# Design review: a minibinder for Amidohydrolase 2

The target is Amidohydrolase 2 from Sphingomonadaceae, possibly a single domain of it.

Target sequence: MSDHGHLLRDIMARLGEIPEPCSISMQSPMTIVEMGLIDDVTISADGKVSVALCLTDTGCVHYMSMTRFIADALTPLDGVTGVEVRQVLDKLWTDDRVQRRAS

Starting binder: SPRRYMGLSPEEMMRLAGVNSPAALYRMRPLFVRFDEEYGRWVAIRIDKNGDYYLRFFDTREEALRFARERGLIPIFV

The two are predicted to dock like this:
């Protein structure tokens, strides 16, 4: 049984470094993880990673840039053989998804 | 720490599920569910018989339980 658990931790750490483009102009810019954009992550047995995004606006002009940033961040990780990003269109993003940090 | 449950190892999964082999784990079909305080969201992790790892976020505990019920998964709160 492949230990993709360590890879999943690495994936989430790298995703947590990607700024959410619409938030950059806000007083407190946030990452795509902090904004609750990540809906699911799948790692296939052969190392293909699929990331599903639920965007704040389904017509977000930054979607393609986020796709590129995610692919660039994850592709170098050991064990990753491919990266796919898709958009969740059957759910609406709400601000309840925004991360509250615990101390 | 909340982060270690985000990427559970096979050994951690077997320990949390109370089984001693990968085959027993696959037969049980567990869904490991936790509220992740760092991410502020409910997180569910599972592995299927093909070895694919799944992580999914939910807004509420009930959504995670419904997800498990709909798929015949055994929720294990961690």
């Amino acid at each position: 049984m492949s230990d993709h658990g360590h890879l999943l931790r690495d994936i989430m750490a790298r995703l947590g470094e990607i700024p959410e483009p619409c938030s950059i102009s806000m007083q407190s810019p946030m990452t795509i993880v902090e904004m609750g954009l990540i809906d699911d992550v799948t790692i296939s047995a052969d190392g293909k990673v699929s990331v599903a995004l639920c965007l704040t606006d389904t017509g977000c002009v930054h979607y393609m840039s986020m796709t590129r940033f995610i692919a660039d961040a994850l592709t170098p990780l050991d064990g990753v053989t491919g990266v796919e990003v898709r958009q969740v269109l059957d759910k609406l993003w709400t601000d309840d998804r925004v991360q509250r940090r615990a101390s | 720490s909340p982060r270690r449950y985000m990427g559970l190892s096979p050994e951690e999964m077997m320990r949390l599920a109370g089984v001693n082999s990968p085959a027993a784990l696959y037969r049980m079909r567990p869904l490991f569910v936790r509220f992740d305080e760092e991410y502020g969201r409910w997180v569910a992790i599972r592995i299927d018989k093909n070895g694919d790892y799944y992580l999914r976020f939910f807004d509420t505990r009930e959504e995670a339980l419904r997800f498990a019920r709909e798929r015949g998964l055994i929720p294990i709160f961690v």

Nothing here was measured: all structures and effects on binding are computational predictions.

## Outer loops and the target's N-terminal end

Step 1, N20S, came out about level with the starting design in the prediction and was not kept. Neither side chain at this binder loop position made lasting contact with the target. Elsewhere, binder D59 came near the like charge of target D96, at no evident cost.

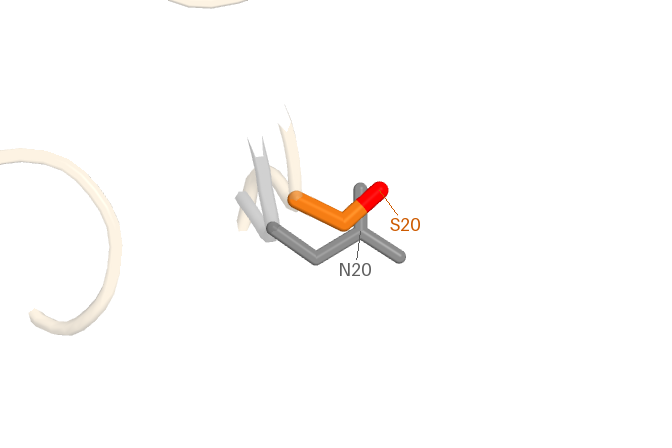
N20S, with the old side chain in gray and the new one in orange; target residues, blue in these close-ups, are too distant to be drawn here. Here and below, any dashes link polar atoms that lie close in one sampled model; a bond that most other predictions lack is treated as absent in the text.

Step 2, E37D, was expected to make little difference and was also set aside. The change shortened an acidic loop residue that had no stable partner on the target before or after. Nearby, binder Y39 gained a backbone hydrogen bond to target Q99.

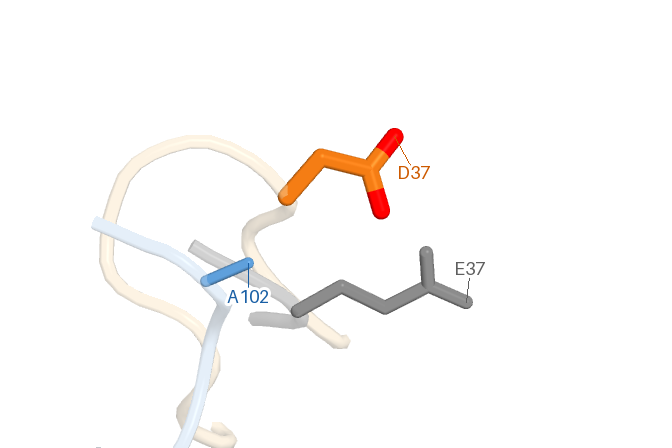
E37D beside target A102.

Step 3 combined M6Q, L8I and Y26W, and fell far behind in the prediction. Binder M6 had rested against target M12, binder L8 had grazed target G5, and binder Y26 had lain against target M1. The variant could not be placed reliably on the target. A polar glutamine at a hydrophobic contact, or a larger ring beside M1, may have been responsible, but the changes were not tested separately.

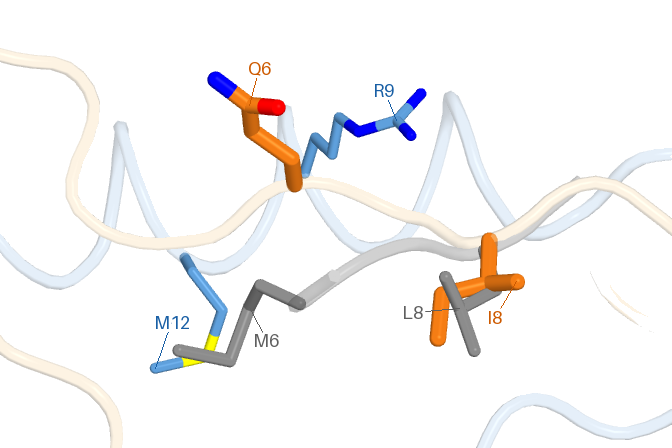
M6Q and L8I near target R9 and M12, with the variant laid onto the earlier design's pose.

In step 4, I47L was expected to hurt, and the starting binder remained the working design. Binder I47, on strand 2, had been one of several residues around target M1. With leucine there, the binding arrangement became uncertain. The two side chains are equally large, so shape probably mattered: isoleucine branches next to the backbone, which suits a strand, and directs its bulk differently.

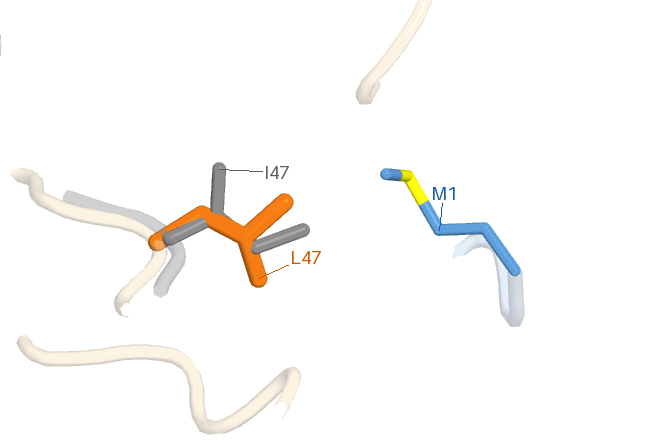
I47L next to target M1.

## Strand 2 and the loop after helix 1

Step 5, V43S, came out ahead in the prediction and became the working design. Neither valine nor serine at this position on the binder's strand 2 held a contact with the target. The differences lay around target M12, which lost binder M6 and gained binder Y5 and L55. A smaller residue may have let the binder settle differently, though the contacts give no direct explanation.

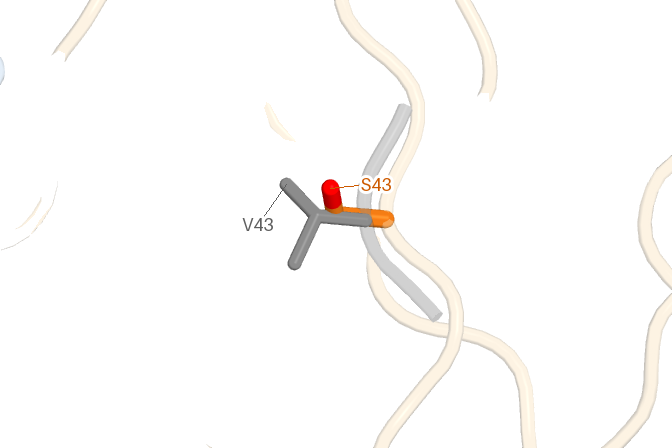
V43S, with no target residue near enough to be drawn.

Step 6 brought M6F, G7P and I47V together; they were expected to hurt and were dropped. Binder P7 sat against target G5 and R9, which glycine had only brushed. However, F6 lost the methionine's contact with target R9, and V47 no longer reached target M1. Binder Y53 also parted from target G5 and L8, and binder R41 from target R97. No single change can be blamed, although the shorter valine fitted the idea that M1 is best met by isoleucine's particular shape.

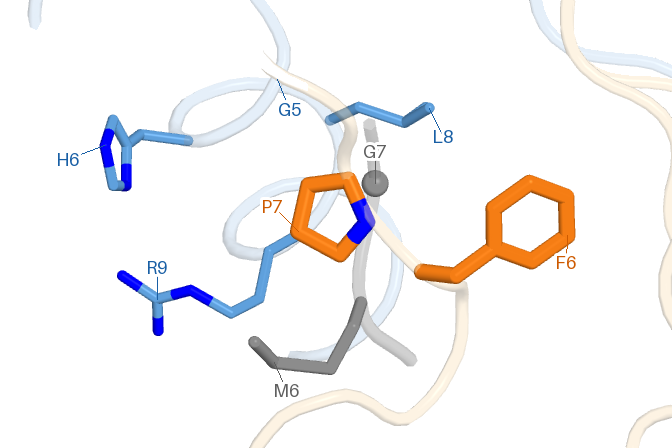
G7P and M6F beside target G5, H6, L8 and R9.

## The paired strand and its neighboring loops

With G7A, L55I and F57Y, step 7 came out far behind in the prediction, and none of them was kept. Binder G7 had been at the fringe of the interface, but L55 and F57 were central. Their backbones paired with target V41 and D39, respectively, joining the binder's strand 3 to the target's sheet. The L55 side chain met target L8 and M12, while F57 met M12 and I38. No dependable complex emerged for the variant, possibly because a shifted branch or an added hydroxyl fitted this hydrophobic patch poorly.

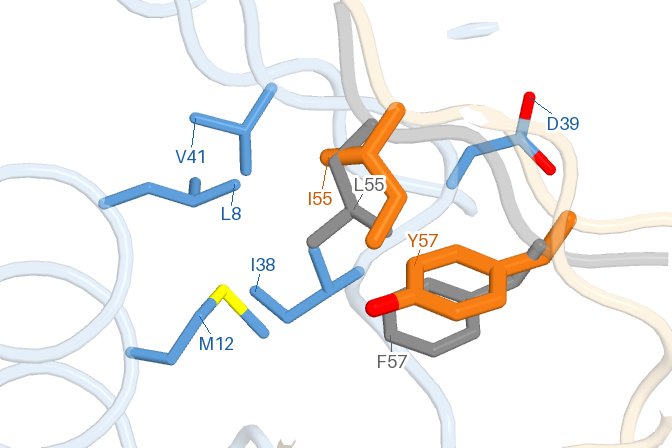
L55I and F57Y among target L8, M12, I38, D39 and V41.

Step 8 tried G7A alone, which was predicted to be roughly neutral and left the working design unchanged. The added methyl group made firmer contact with target G5 and R9. Meanwhile, binder E38 lost its backbone hydrogen bond to target Q99, and binder R41 lost contact with target R97. Since alanine was tolerated, the setback in step 7 probably came from L55I, F57Y or both.

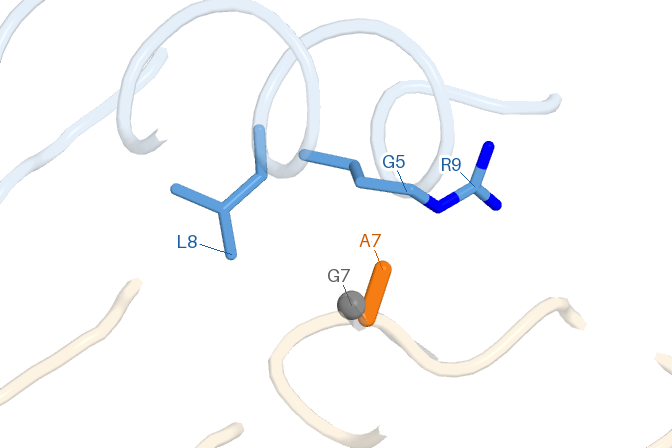
G7A beside target G5, L8 and R9.

The changes of step 9, P2M, D52I and F57Y, were expected to hurt greatly and were discarded. Binder P2 had had no regular contact, whereas D52 had lain against target S44 and hydrogen-bonded to the backbone of target A45. An isoleucine side chain cannot make such a bond. Again the binder's position could not be predicted with confidence. F57Y was shared with step 7, which cast suspicion on a hydroxyl near target M12 and I38, but it was never isolated.

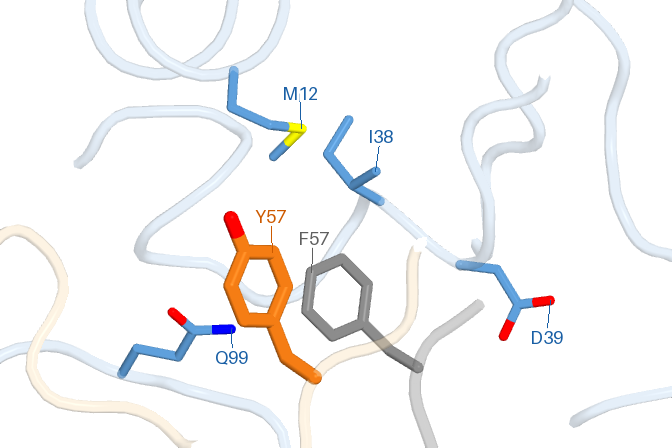
F57Y near target M12, I38, D39 and Q99.

Step 10, with G7A, E11A and T60S, was expected to help, and all three changes entered the working design. Binder A7 settled against target G5 and L8, while positions 11 and 60 stayed clear of the target. Binder D59 formed a salt bridge with target K91, and binder R41 gained a hydrogen bond to the backbone of target G36; E38 lost its bond to target Q99. Because G7A alone had been neutral, the gain probably required at least one of the other changes. T60S, adjacent to D59, may have helped position the salt bridge.

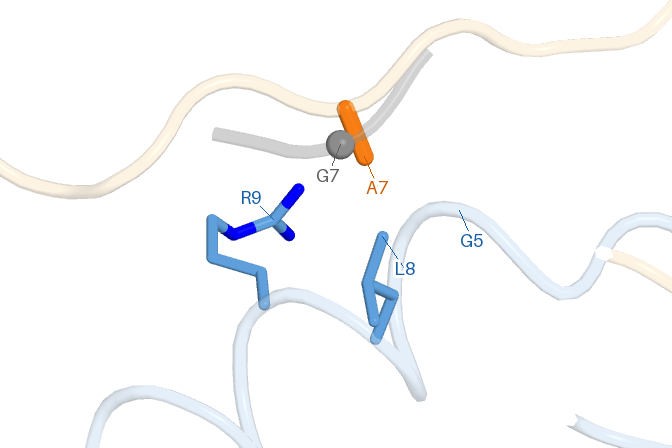
G7A near target G5, L8 and R9.

## Both ends of the interface

Step 11 introduced P10A, G40A and Y54F, finished far behind in the prediction, and was not carried forward. Binder P10 had nestled against target M1 and D3, which alanine only skimmed. At binder position 40, a faint contact with target Q99 gave way to one with D96, while F54 kept the tyrosine's contact with target T42. Binder Y39 gained contact with Q99, and R41 lost its bond to target G36. Losing the proline ring or the glycine's backbone freedom could have mattered, but these modest contact shifts did not fully explain so large a drop.

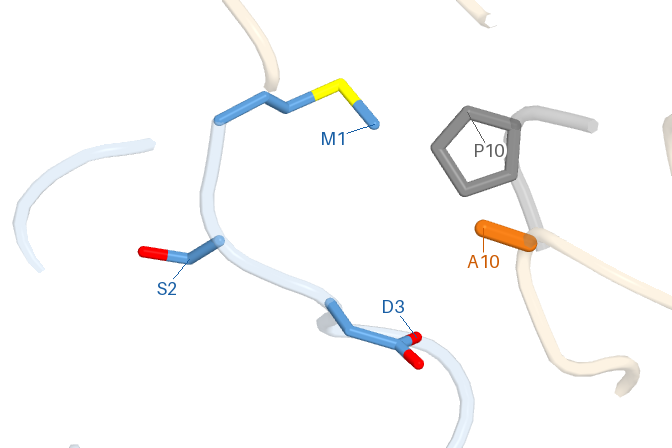
P10A beside target M1, S2 and D3.

In step 12, A7N, E38W and Y53T came out ahead in the prediction and were adopted together. Binder N7 gave up the alanine's contacts with target G5 and L8. Where E38 had only brushed target Q99, W38 lay against target M12 and V33, nonpolar partners well suited to a broad indole ring. Binder T53 lost the tyrosine's reach to target L8, but kept the backbone pairing with target I43 and added a hydrogen bond to its existing contact with target H4.

Beside the new tryptophan, binder Y39 gained contacts with target G36 and I38, including a hydrogen bond to the I38 backbone. Binder Y5 left target L8, and R41 lost its bond to G36. Added hydrophobic burial and the bond to H4 were both plausible sources of the gain, and this step could not separate them.

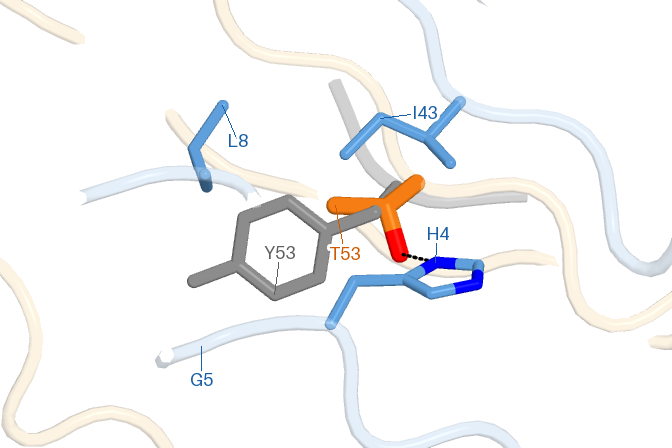
Y53T with target H4, G5, L8 and I43.

Step 13, L25H, was expected to hurt, so leucine stayed. Binder L25, in helix 3, had helped enclose target M1, and the more polar histidine did not maintain that contact. Binder P10 also lost M1, while I47 and G51 lost their hold on target S2. A new salt bridge between binder E12 and target R9 did not make up the difference. The pattern suggested that a nonpolar residue here helped seat the target's whole N-terminal end.

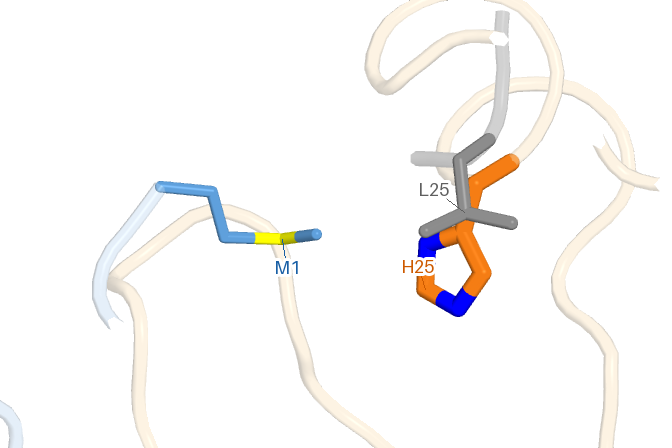
L25H next to target M1.

E37T, T53W and L55R, tried in step 14, were expected to hurt severely and were not retained. Binder E37 had made only glancing contact with target Q99. T53, however, had hydrogen-bonded to target H4, and L55 had sat among target L8, M12 and V41. The prediction found no trustworthy placement for the variant. A charged arginine in that hydrophobic patch and a bulky tryptophan beside H4 were both likely liabilities.

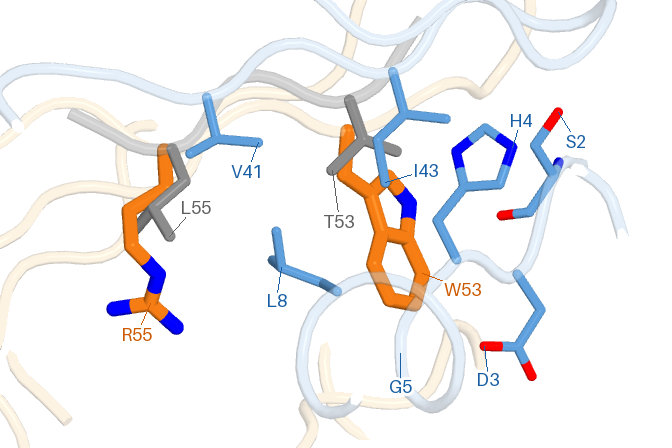
T53W and L55R near target H4, L8, V41 and I43, with the variant laid onto the earlier design's pose.

Step 15 combined Y39F, G51F and Y54R, and it landed far behind the working design in the prediction. Binder F39 kept target V33 and reached Q99, but lost G36 and I38, along with the hydrogen bond that the tyrosine's hydroxyl had probably supplied. F51 lost the glycine's backbone bond to target S2 and only grazed target H4, I43 and A45. R54 still met target T42.

Binder W38 also left target M12, and I47 left S2, despite new contacts from binder N7 to target G5 and L8 and from binder R41 to target R97. Both ends of the interface appeared disturbed, with no one change shown to be the cause. The variant was dropped.

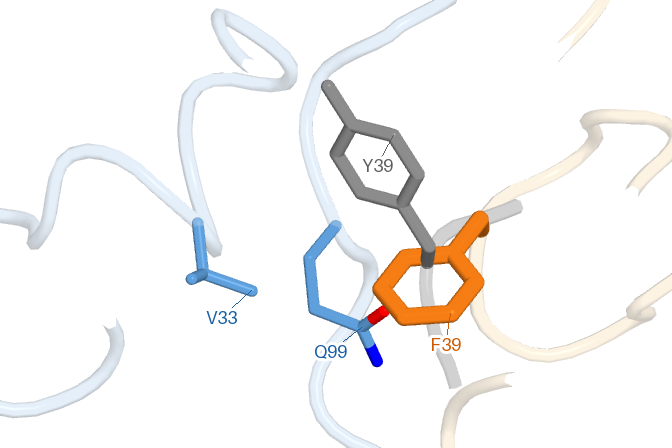
Y39F near target V33 and Q99, with the old binder laid onto the new pose.

In step 16, T53F alone was expected to hurt greatly, and threonine was retained. Phenylalanine preserved the backbone pairing with target I43, still touched H4 and reached L8, but could not hydrogen-bond to H4. Binder I47 and G51 lost target S2, and binder Y39 lost target G36. Earlier working designs had accommodated tyrosine here, so rings were not excluded outright. In this background, however, a small side chain with a hydroxyl seemed to fit much better.

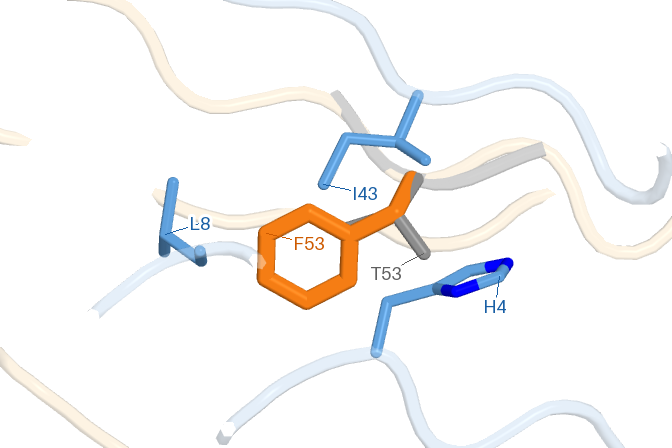
T53F beside target H4, L8 and I43.

## What the target wants from a binder

The best design was the one from step 12, carrying G7N, E11A, E38W, V43S, Y53T and T60S. It came out far ahead of the starting binder, with a confidently predicted interface.

Final binder: SPRRYMNLSPAEMMRLAGVNSPAALYRMRPLFVRFDEWYGRWSAIRIDKNGDTYLRFFDSREEALRFARERGLIPIFV

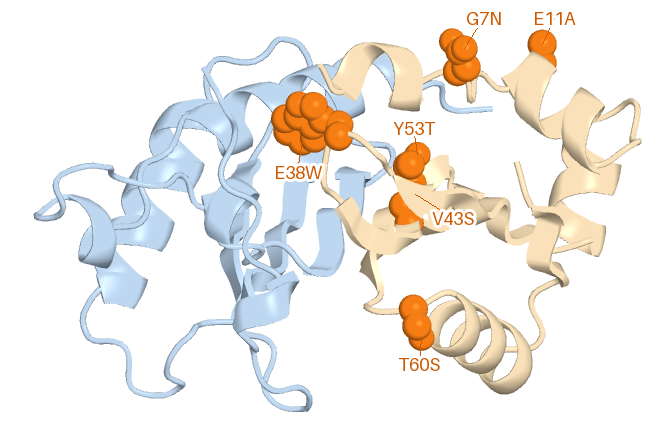
The whole final complex, with the target in pale blue, the binder in pale orange and the side chains that differ from the start as orange spheres.

The predictions favored a binder strand paired with the target's sheet, with the backbones of binder T53, L55 and F57 bonded to target I43, V41 and D39. They favored nonpolar side chains over target L8, M12, V33 and I38: leucine at binder position 55, phenylalanine at 57 and, in the best design, tryptophan at 38. Target M1 was best enclosed by binder P10, M14, P22, L25, Y26 and I47, where even I47L was unfavorable.

Around these patches, the preferred design placed polar groups precisely. Binder T53 bonded to target H4, while Y39, D52 and the backbone of G51 bonded to target I38, A45 and S2, respectively. Acidic binder D59 and E63 faced target K91, with D59 also meeting R97, although these salt bridges were never tested directly.

The predictions argued against histidine at binder position 25 and against replacing T53 with phenylalanine. From combined changes only, they also cautioned against altering L55 or F57, adding bulk at G51, or removing the hydrogen-bonding groups of Y39 and D52. Conservative changes at binder positions 20 and 37 were tolerated but offered no predicted gain.